Side-chain replacements in a minibinder against KhpA

The surface covered by the binder on KhpA, a bacterial RNA-binding protein, was largely helical, with nonpolar side chains bordered by arginines. The binder had 73 residues and made contact mainly through its first two helices.

Target sequence: MEDLIRFIAENLTGDPDSIEVESYERSGTTVYELRVPASDMGRVIGRHGRMAAAIRRVINAAPLAAGQRCILDIEEAA

Starting binder sequence: MEEEYEKGLEDFIDVLLDEMDPGDRKTIIKIVIAFYKMDPEIIEKIIKRLYKRKKGEKKKLAKLLLKILKKLS

A model of the two together, with the target as the first chain:
Amino acid sequence: MEDLIRFIAENLTGDPDSIEVESYERSGTTVYELRVPASDMGRVIGRHGRMAAAIRRVINAAPLAAGQRCILDIEEAA
Amino acid sequence: MEEEYEKGLEDFIDVLLDEMDPGDRKTIIKIVIAFYKMDPEIIEKIIKRLYKRKKGEKKKLAKLLLKILKKLS
């Protein structure tokens, strides 16, 4: 799952070296923290949050999720 | 579960086509090809559906994607 999230973010931003993906488990839910540079946030979030919502829907329904709930947190890199 | 995945993936590709600038075409093609390699039948079905629904430049891009996917098959 992390590799899928990283792949999407790298291609949306064009900056693979600045993308960070971390995960941890919380009460049966896996939380993925995606960090992107502030300059790239608009491409990852999309107009009205459409891109972020679409990404969240894909990762929760993907076979890689194995029926587990996944939360995607999109944050600015420092 | 598979139906939710297809709907989510279609929505994702739909958003890619809507949010693109002319310079983003290469990015969209890369992403679609990656998903095609994972789920060829699902992606082909999605792109055909989007081609029928989209207009203008977005329809032309959907047609290009179908042409590229046909070469990969």

All structures and binding effects described here were computed, and none was measured. Each variant was built on and compared with the template, meaning the best design so far, initially the starting binder. Replaced residues always belong to the binder.

(1) The first variant placed alanine at Gly8 and phenylalanine at Glu19, both in helix 1. The glycine had grazed the target's Arg57 and Val58, and the glutamate had formed a salt bridge with its Arg50. The predicted effect was to improve binding, and this variant became the template. Ala8 rested against Arg57 and Val58, while Phe19 exchanged the bridge for contact with the target's Gly46, Arg47 and Met51. Added nonpolar burial probably helped, although neither replacement was tested alone.

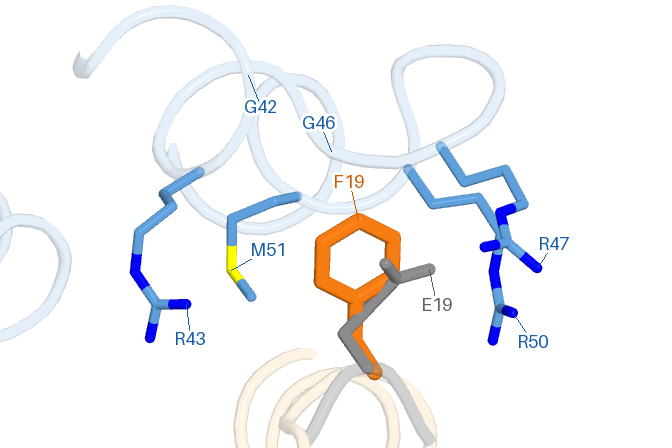
Phenylalanine in place of Glu19 near the target's Gly46, Arg47, Arg50 and Met51, with the old side chain gray, the new one orange and target residues blue. Only one of the repeated predictions is pictured each time, with dashes for its possible hydrogen bonds; the text follows the consensus of the predictions, so the two can differ.

(2) Glycine took the place of Asp24, a loop residue paired with the target's Arg43, and asparagine that of Lys30, which lay against the target's Asn11 from helix 2. The model suggested higher affinity, and both replacements were carried forward. Gly24 made no lasting contact, but Asn30 hydrogen-bonded to Asn11, and the binder's Thr27 reached the target's Leu12. Well-matched amides or a more pliable loop may have outweighed the lost salt bridge.

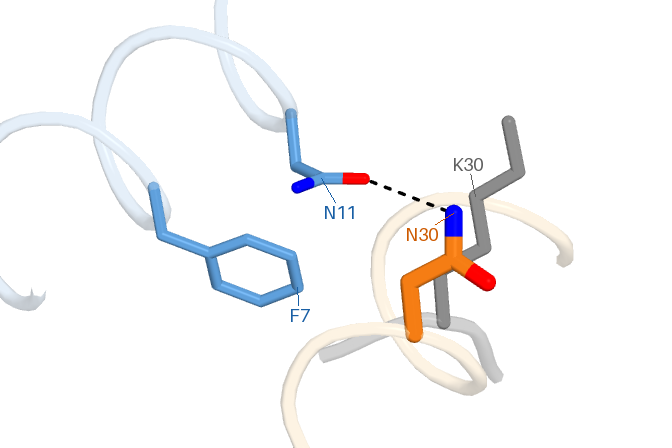
Asparagine in place of Lys30, with the target's Phe7 and Asn11.

(3) Isoleucine in place of Leu16 was examined with proline in place of Ala34. The original residues, in helices 1 and 2, touched the target's Met51 and Phe7, respectively. Predicted binding was diminished, and the template stood. Both contacts persisted, but the binder's Phe12 lost Met51. Proline lacks the backbone hydrogen a helix needs and isoleucine branches near the backbone, so either could have disturbed the fit.

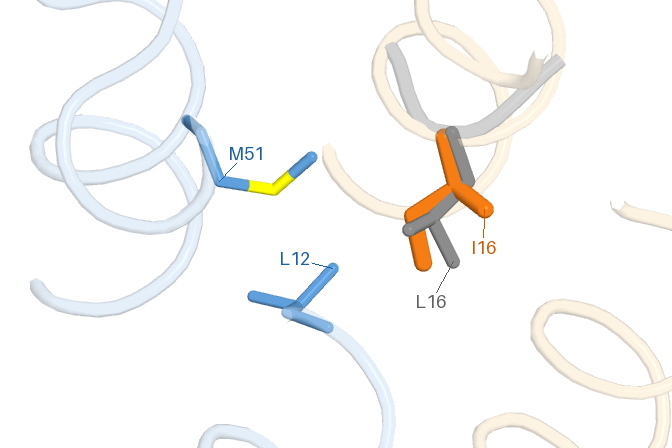
Isoleucine in place of Leu16, with the target's Leu12 and Met51.

(4) Serine replaced Phe12 of helix 1, which sat among the target's Ile8, Met51, Ala54, Ile55 and Val58, and tryptophan replaced Phe35 of helix 2, which met its Leu4, Ile8 and Val58. The resulting binder was predicted to grip far less firmly and was set aside. No reliable bound arrangement emerged. Serine would plausibly leave the nonpolar patch unfilled, while tryptophan might crowd its edge.

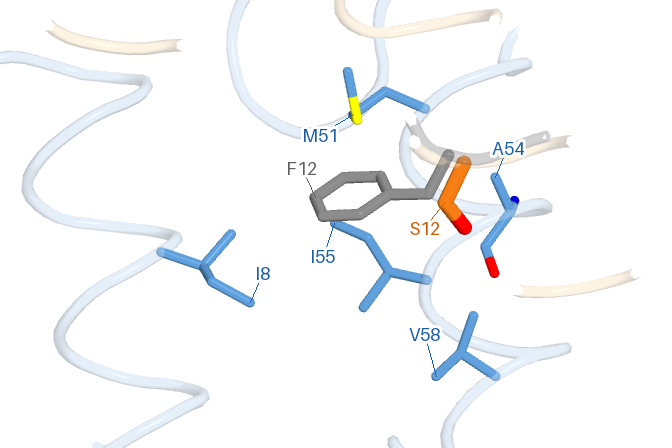
Serine in place of Phe12, with the target's Ile8, Met51, Ala54, Ile55 and Val58.

(5) Tyrosine was put in place of Phe12, on that same patch, and arginine in place of Leu16, beside the target's Met51. The computed verdict was a large loss of affinity, leaving the template unchanged. Tyr12 kept the ring's contacts, and Arg16 touched the target's Leu12 and Met51 and hydrogen-bonded to its Asn11, while the binder's Thr27 shifted. Burying a hydroxyl or a charge among nonpolar groups probably cost more than the new bond returned.

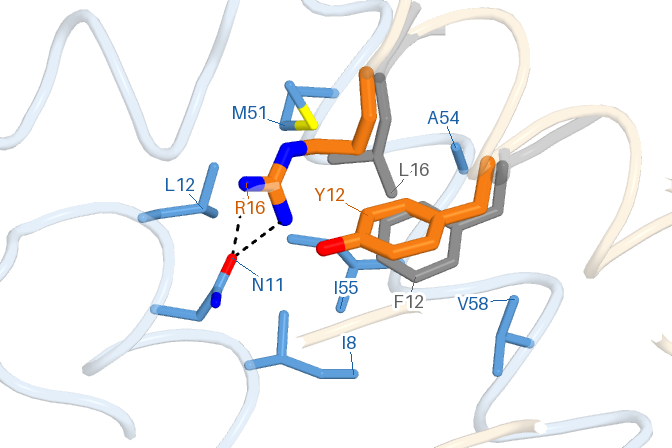
Tyrosine in place of Phe12 and arginine in place of Leu16, with the target's Ile8, Asn11, Leu12, Met51 and Val58.

(6) This variant had phenylalanine in place of Tyr5, which lay in helix 1 against the target's Ala61, Ala62 and Pro63, and tyrosine in place of Leu16, the neighbor of the target's Met51. Its predicted effect was to reduce binding sharply, and it was dropped. Phe5 preserved the earlier contacts. Tyr16 added the target's Leu12, but the binder's Thr27 and Phe35 lost the target's Leu12 and Ile8, respectively, suggesting that the bulkier residue displaced helix 2.

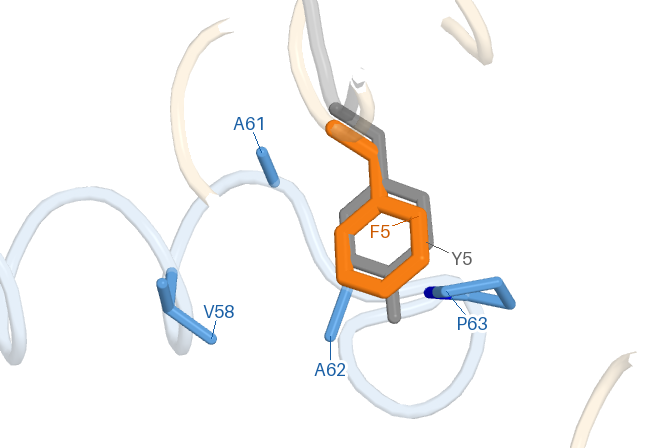
Phenylalanine in place of Tyr5, with the target's Ala61, Ala62 and Pro63.

(7) Isoleucine replaced Phe12 on the nonpolar patch, and phenylalanine replaced Asn30, the hydrogen-bond partner of the target's Asn11. The model put affinity far lower than before, so the template remained. The binder could not be placed on the target with confidence. The loss of the ring's broad coverage, of the hydrogen bond, or of both may have been responsible.

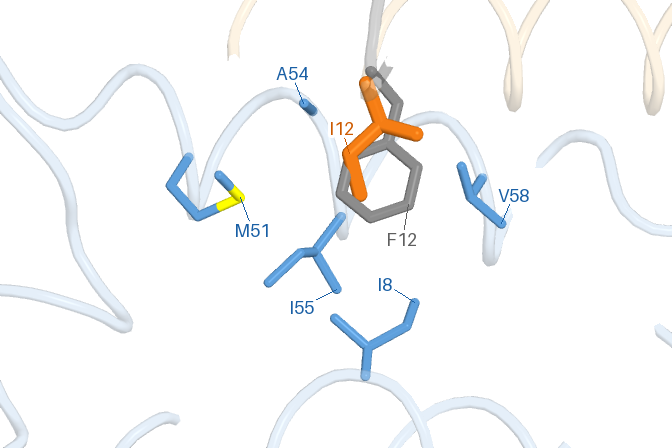
Isoleucine in place of Phe12, with the target's Ile8, Met51, Ala54, Ile55 and Val58.

(8) Next came alanine in place of Asp11, which bridged from helix 1 to the target's Arg57, and isoleucine in place of Gly23, a loop residue without a steady partner. Predicted binding was greatly enhanced, and this variant became the template. Ala11 only brushed Arg57, but Ile23 settled against the target's Leu12, as did the binder's Ile31. The backbone of the binder's Pro22 hydrogen-bonded to the target's Arg43, and its Met38 reached the target's Leu4. A new nonpolar anchor and alanine's preference for helices may both have contributed.

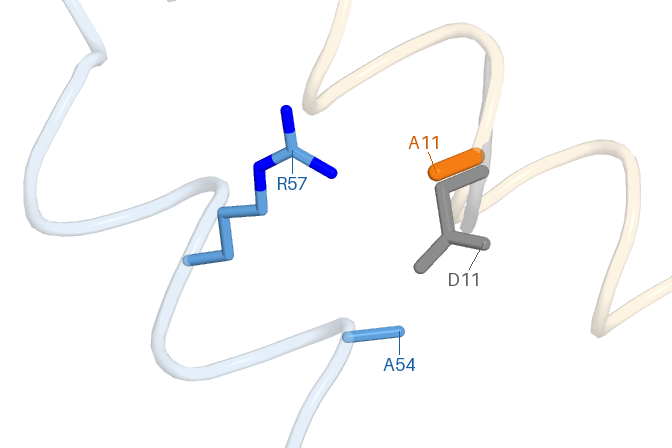
Alanine in place of Asp11, with the target's Ala54 and Arg57.

(9) Glutamate replaced Lys7, which skimmed the target's Arg57 from helix 1, and leucine replaced Phe12 on the nonpolar patch. This yielded a binder expected to hold less firmly, and it was not retained. Glu7 formed a salt bridge with Arg57, but Leu12 of the binder reached only the target's Ala54 and Val58. The binder's Ile31 and Met38 also lost contacts. Leucine was probably too small to span the patch.

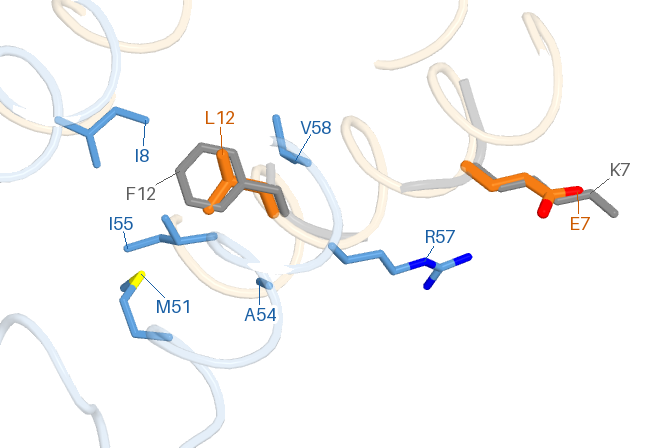
Leucine in place of Phe12 and glutamate in place of Lys7, with the target's Ile8, Met51, Ala54, Arg57 and Val58.

(10) Glutamate again replaced Lys7, near the target's Arg57, now with lysine in place of Glu41, a helix 3 residue lacking steady target contact. The calculation indicated no real difference in affinity, and the template was kept. Glu7 merely grazed Arg57 this time, and Lys41 found no partner. This pointed to leucine as the likelier cause of the preceding loss.

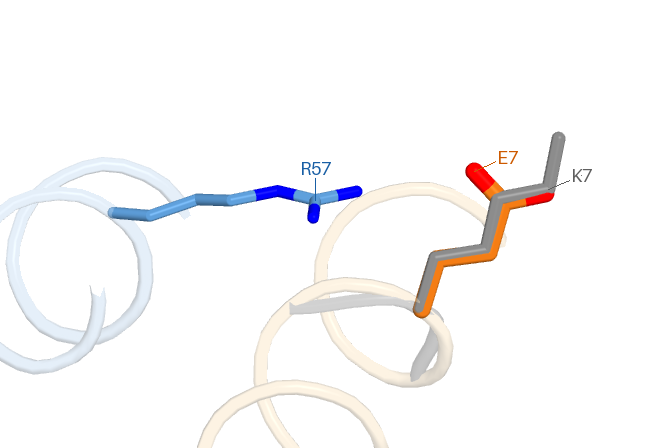
Glutamate in place of Lys7, with the target's Arg57.

(11) Leucine in place of Phe12, on the nonpolar patch, was combined with glutamate in place of Phe19, which covered the target's Gly46, Arg47 and Met51. The predicted effect was a steep reduction in binding, and neither was adopted. The leucine again met only the target's Ala54 and Val58, while Glu19 hydrogen-bonded to the backbone of Arg47. The larger loss than in variant 9 suggested that this bond was a poor substitute for the ring.

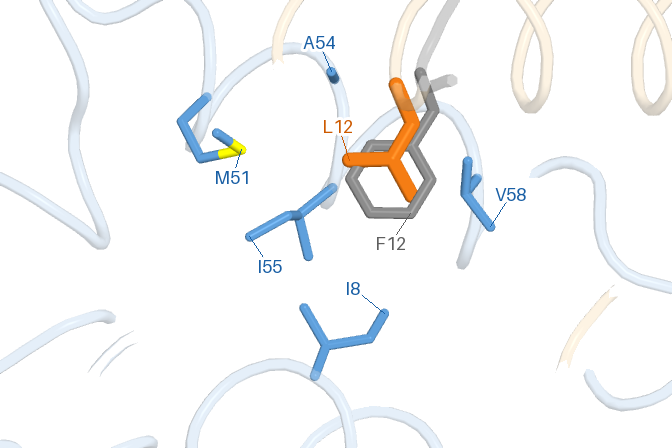
Leucine in place of Phe12, with the target's Ile8, Met51, Ala54, Ile55 and Val58.

(12) Tyrosine replaced Lys7, at the fringe of the target's Arg57, and isoleucine replaced Phe19, which lay over its Gly46, Arg47 and Met51. The model suggested lower affinity, and the template stayed. Tyr7 made no stable contact, Ile19 retained only Met51, and the binder's Ile23 moved from the target's Leu12 to its Arg43. A branched side chain apparently could not cover the target's loop as a flat ring had.

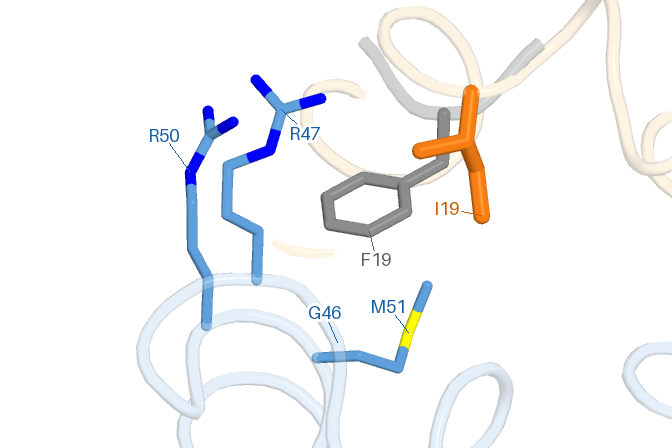
Isoleucine in place of Phe19, with the target's Gly46, Arg47, Arg50 and Met51.

(13) Glutamate in place of Ala8, which sat against the target's Arg57 and Val58, was examined with leucine in place of Phe19, beside the target's Gly46, Arg47 and Met51. Computed binding was much diminished, and the variant was discarded. Glu8 bridged to Arg57 and touched the target's Ala61, but both it and the binder's Phe35 lost Val58. Leu19 kept only Met51. The salt bridge seemingly failed to repay the lost nonpolar contact.

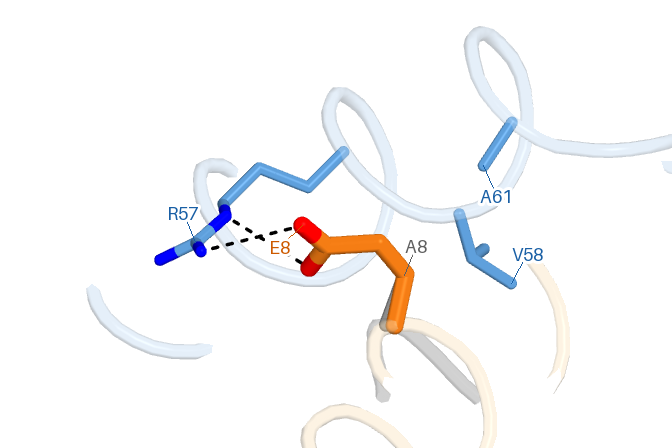
Glutamate in place of Ala8, with the target's Arg57, Val58 and Ala61.

(14) Tyrosine replaced Phe12, on the nonpolar patch, and tryptophan replaced Phe19, between the target's Gly46, Arg47 and Met51. The predicted grip was far weaker than that of the template, which was retained. Tyr12 lost the target's Ile8, while Trp19 left Met51 and extended toward the target's Gly42 and Arg43. The binder's Thr27 also lost its hydrogen bond to the target's Asn11 backbone. Either enlarged ring may have unseated the binder.

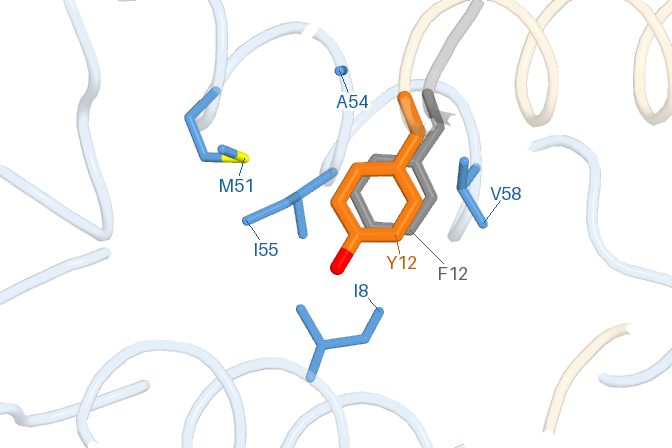
Tyrosine in place of Phe12, with the target's Ile8, Met51, Ala54, Ile55 and Val58.

(15) Tryptophan replaced the terminal Met1, and methionine replaced Asp39 in a loop; the original residues had only glanced off the target's Ala61 and Pro63, respectively. The prediction was a large loss of affinity, and both were rejected. Trp1 grazed Pro63, and Met39 had no lasting partner. The binder's Pro22, Ile31 and Met38 lost the contacts gained in variant 8, but the local changes did not explain why.

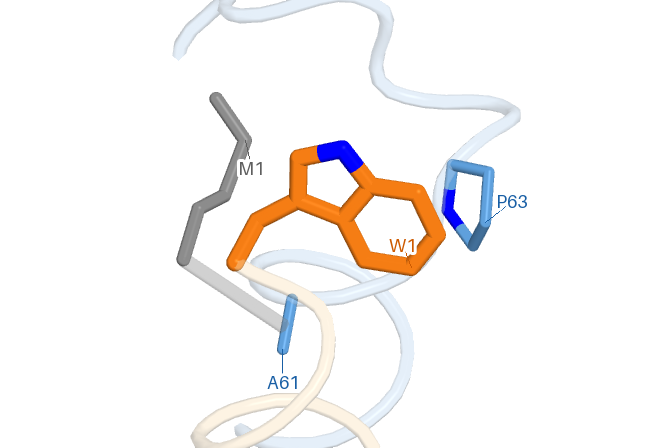
Tryptophan in place of Met1, with the target's Ala61 and Pro63.

(16) Leucine in place of Phe12, on the nonpolar patch, was paired with tryptophan in place of Phe19, over the target's Gly46, Arg47 and Met51. Their predicted effect was to reduce binding greatly, so the template stood. The leucine touched only the target's Ala54 and Val58, and Trp19 again exchanged Met51 for the target's Arg43. Comparison with variant 9 suggested that tryptophan added a penalty of its own.

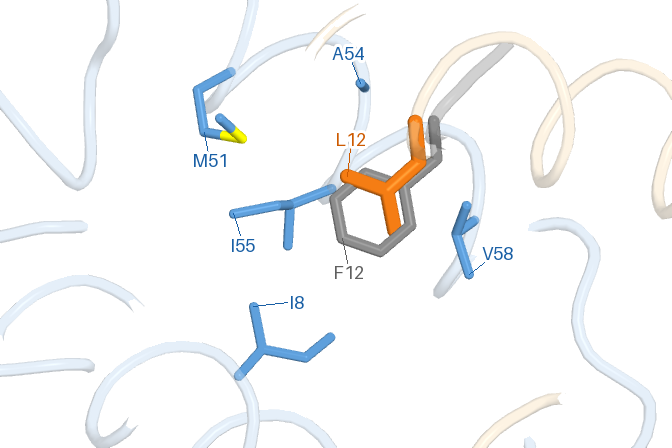
Leucine in place of Phe12, with the target's Ile8, Met51, Ala54, Ile55 and Val58.

The best design overall was variant 8, carrying Ala8, Ala11, Phe19, Ile23, Gly24 and Asn30. It was predicted to bind far better than the starting binder, through a confidently modelled interface.

Final binder sequence: MEEEYEKALEAFIDVLLDFMDPIGRKTIINIVIAFYKMDPEIIEKIIKRLYKRKKGEKKKLAKLLLKILKKLS

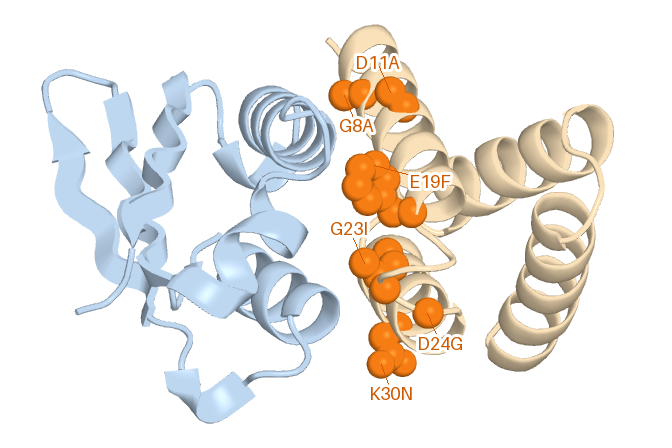
The final complex, with the target pale blue, the binder pale orange and side chains that differ from the start as orange spheres.

Although replacements always came in pairs, the predictions favored a consistent pattern: a close-fitting nonpolar face built around phenylalanine at binder position 12, spanning the target's Ile8, Met51, Ala54, Ile55 and Val58, and phenylalanine at 19, covering its Gly46, Arg47 and Met51. In support, they favored a small residue at 8, leucine at 16, isoleucine at 23 against the target's Leu12, and asparagine at 30 bonded to its Asn11. The binder's Tyr5, Thr27, Ile31, Phe35 and Met38 extended this face. Its Glu4 and Asp18 formed salt bridges with the target's Arg57 and Arg50, yet each improvement had given up another such bridge. The predictions argued against smaller, larger or more polar residues at 12 and 19, bulk or charge at 16, probably proline within helix 2, and salt bridges gained at the expense of nonpolar contact.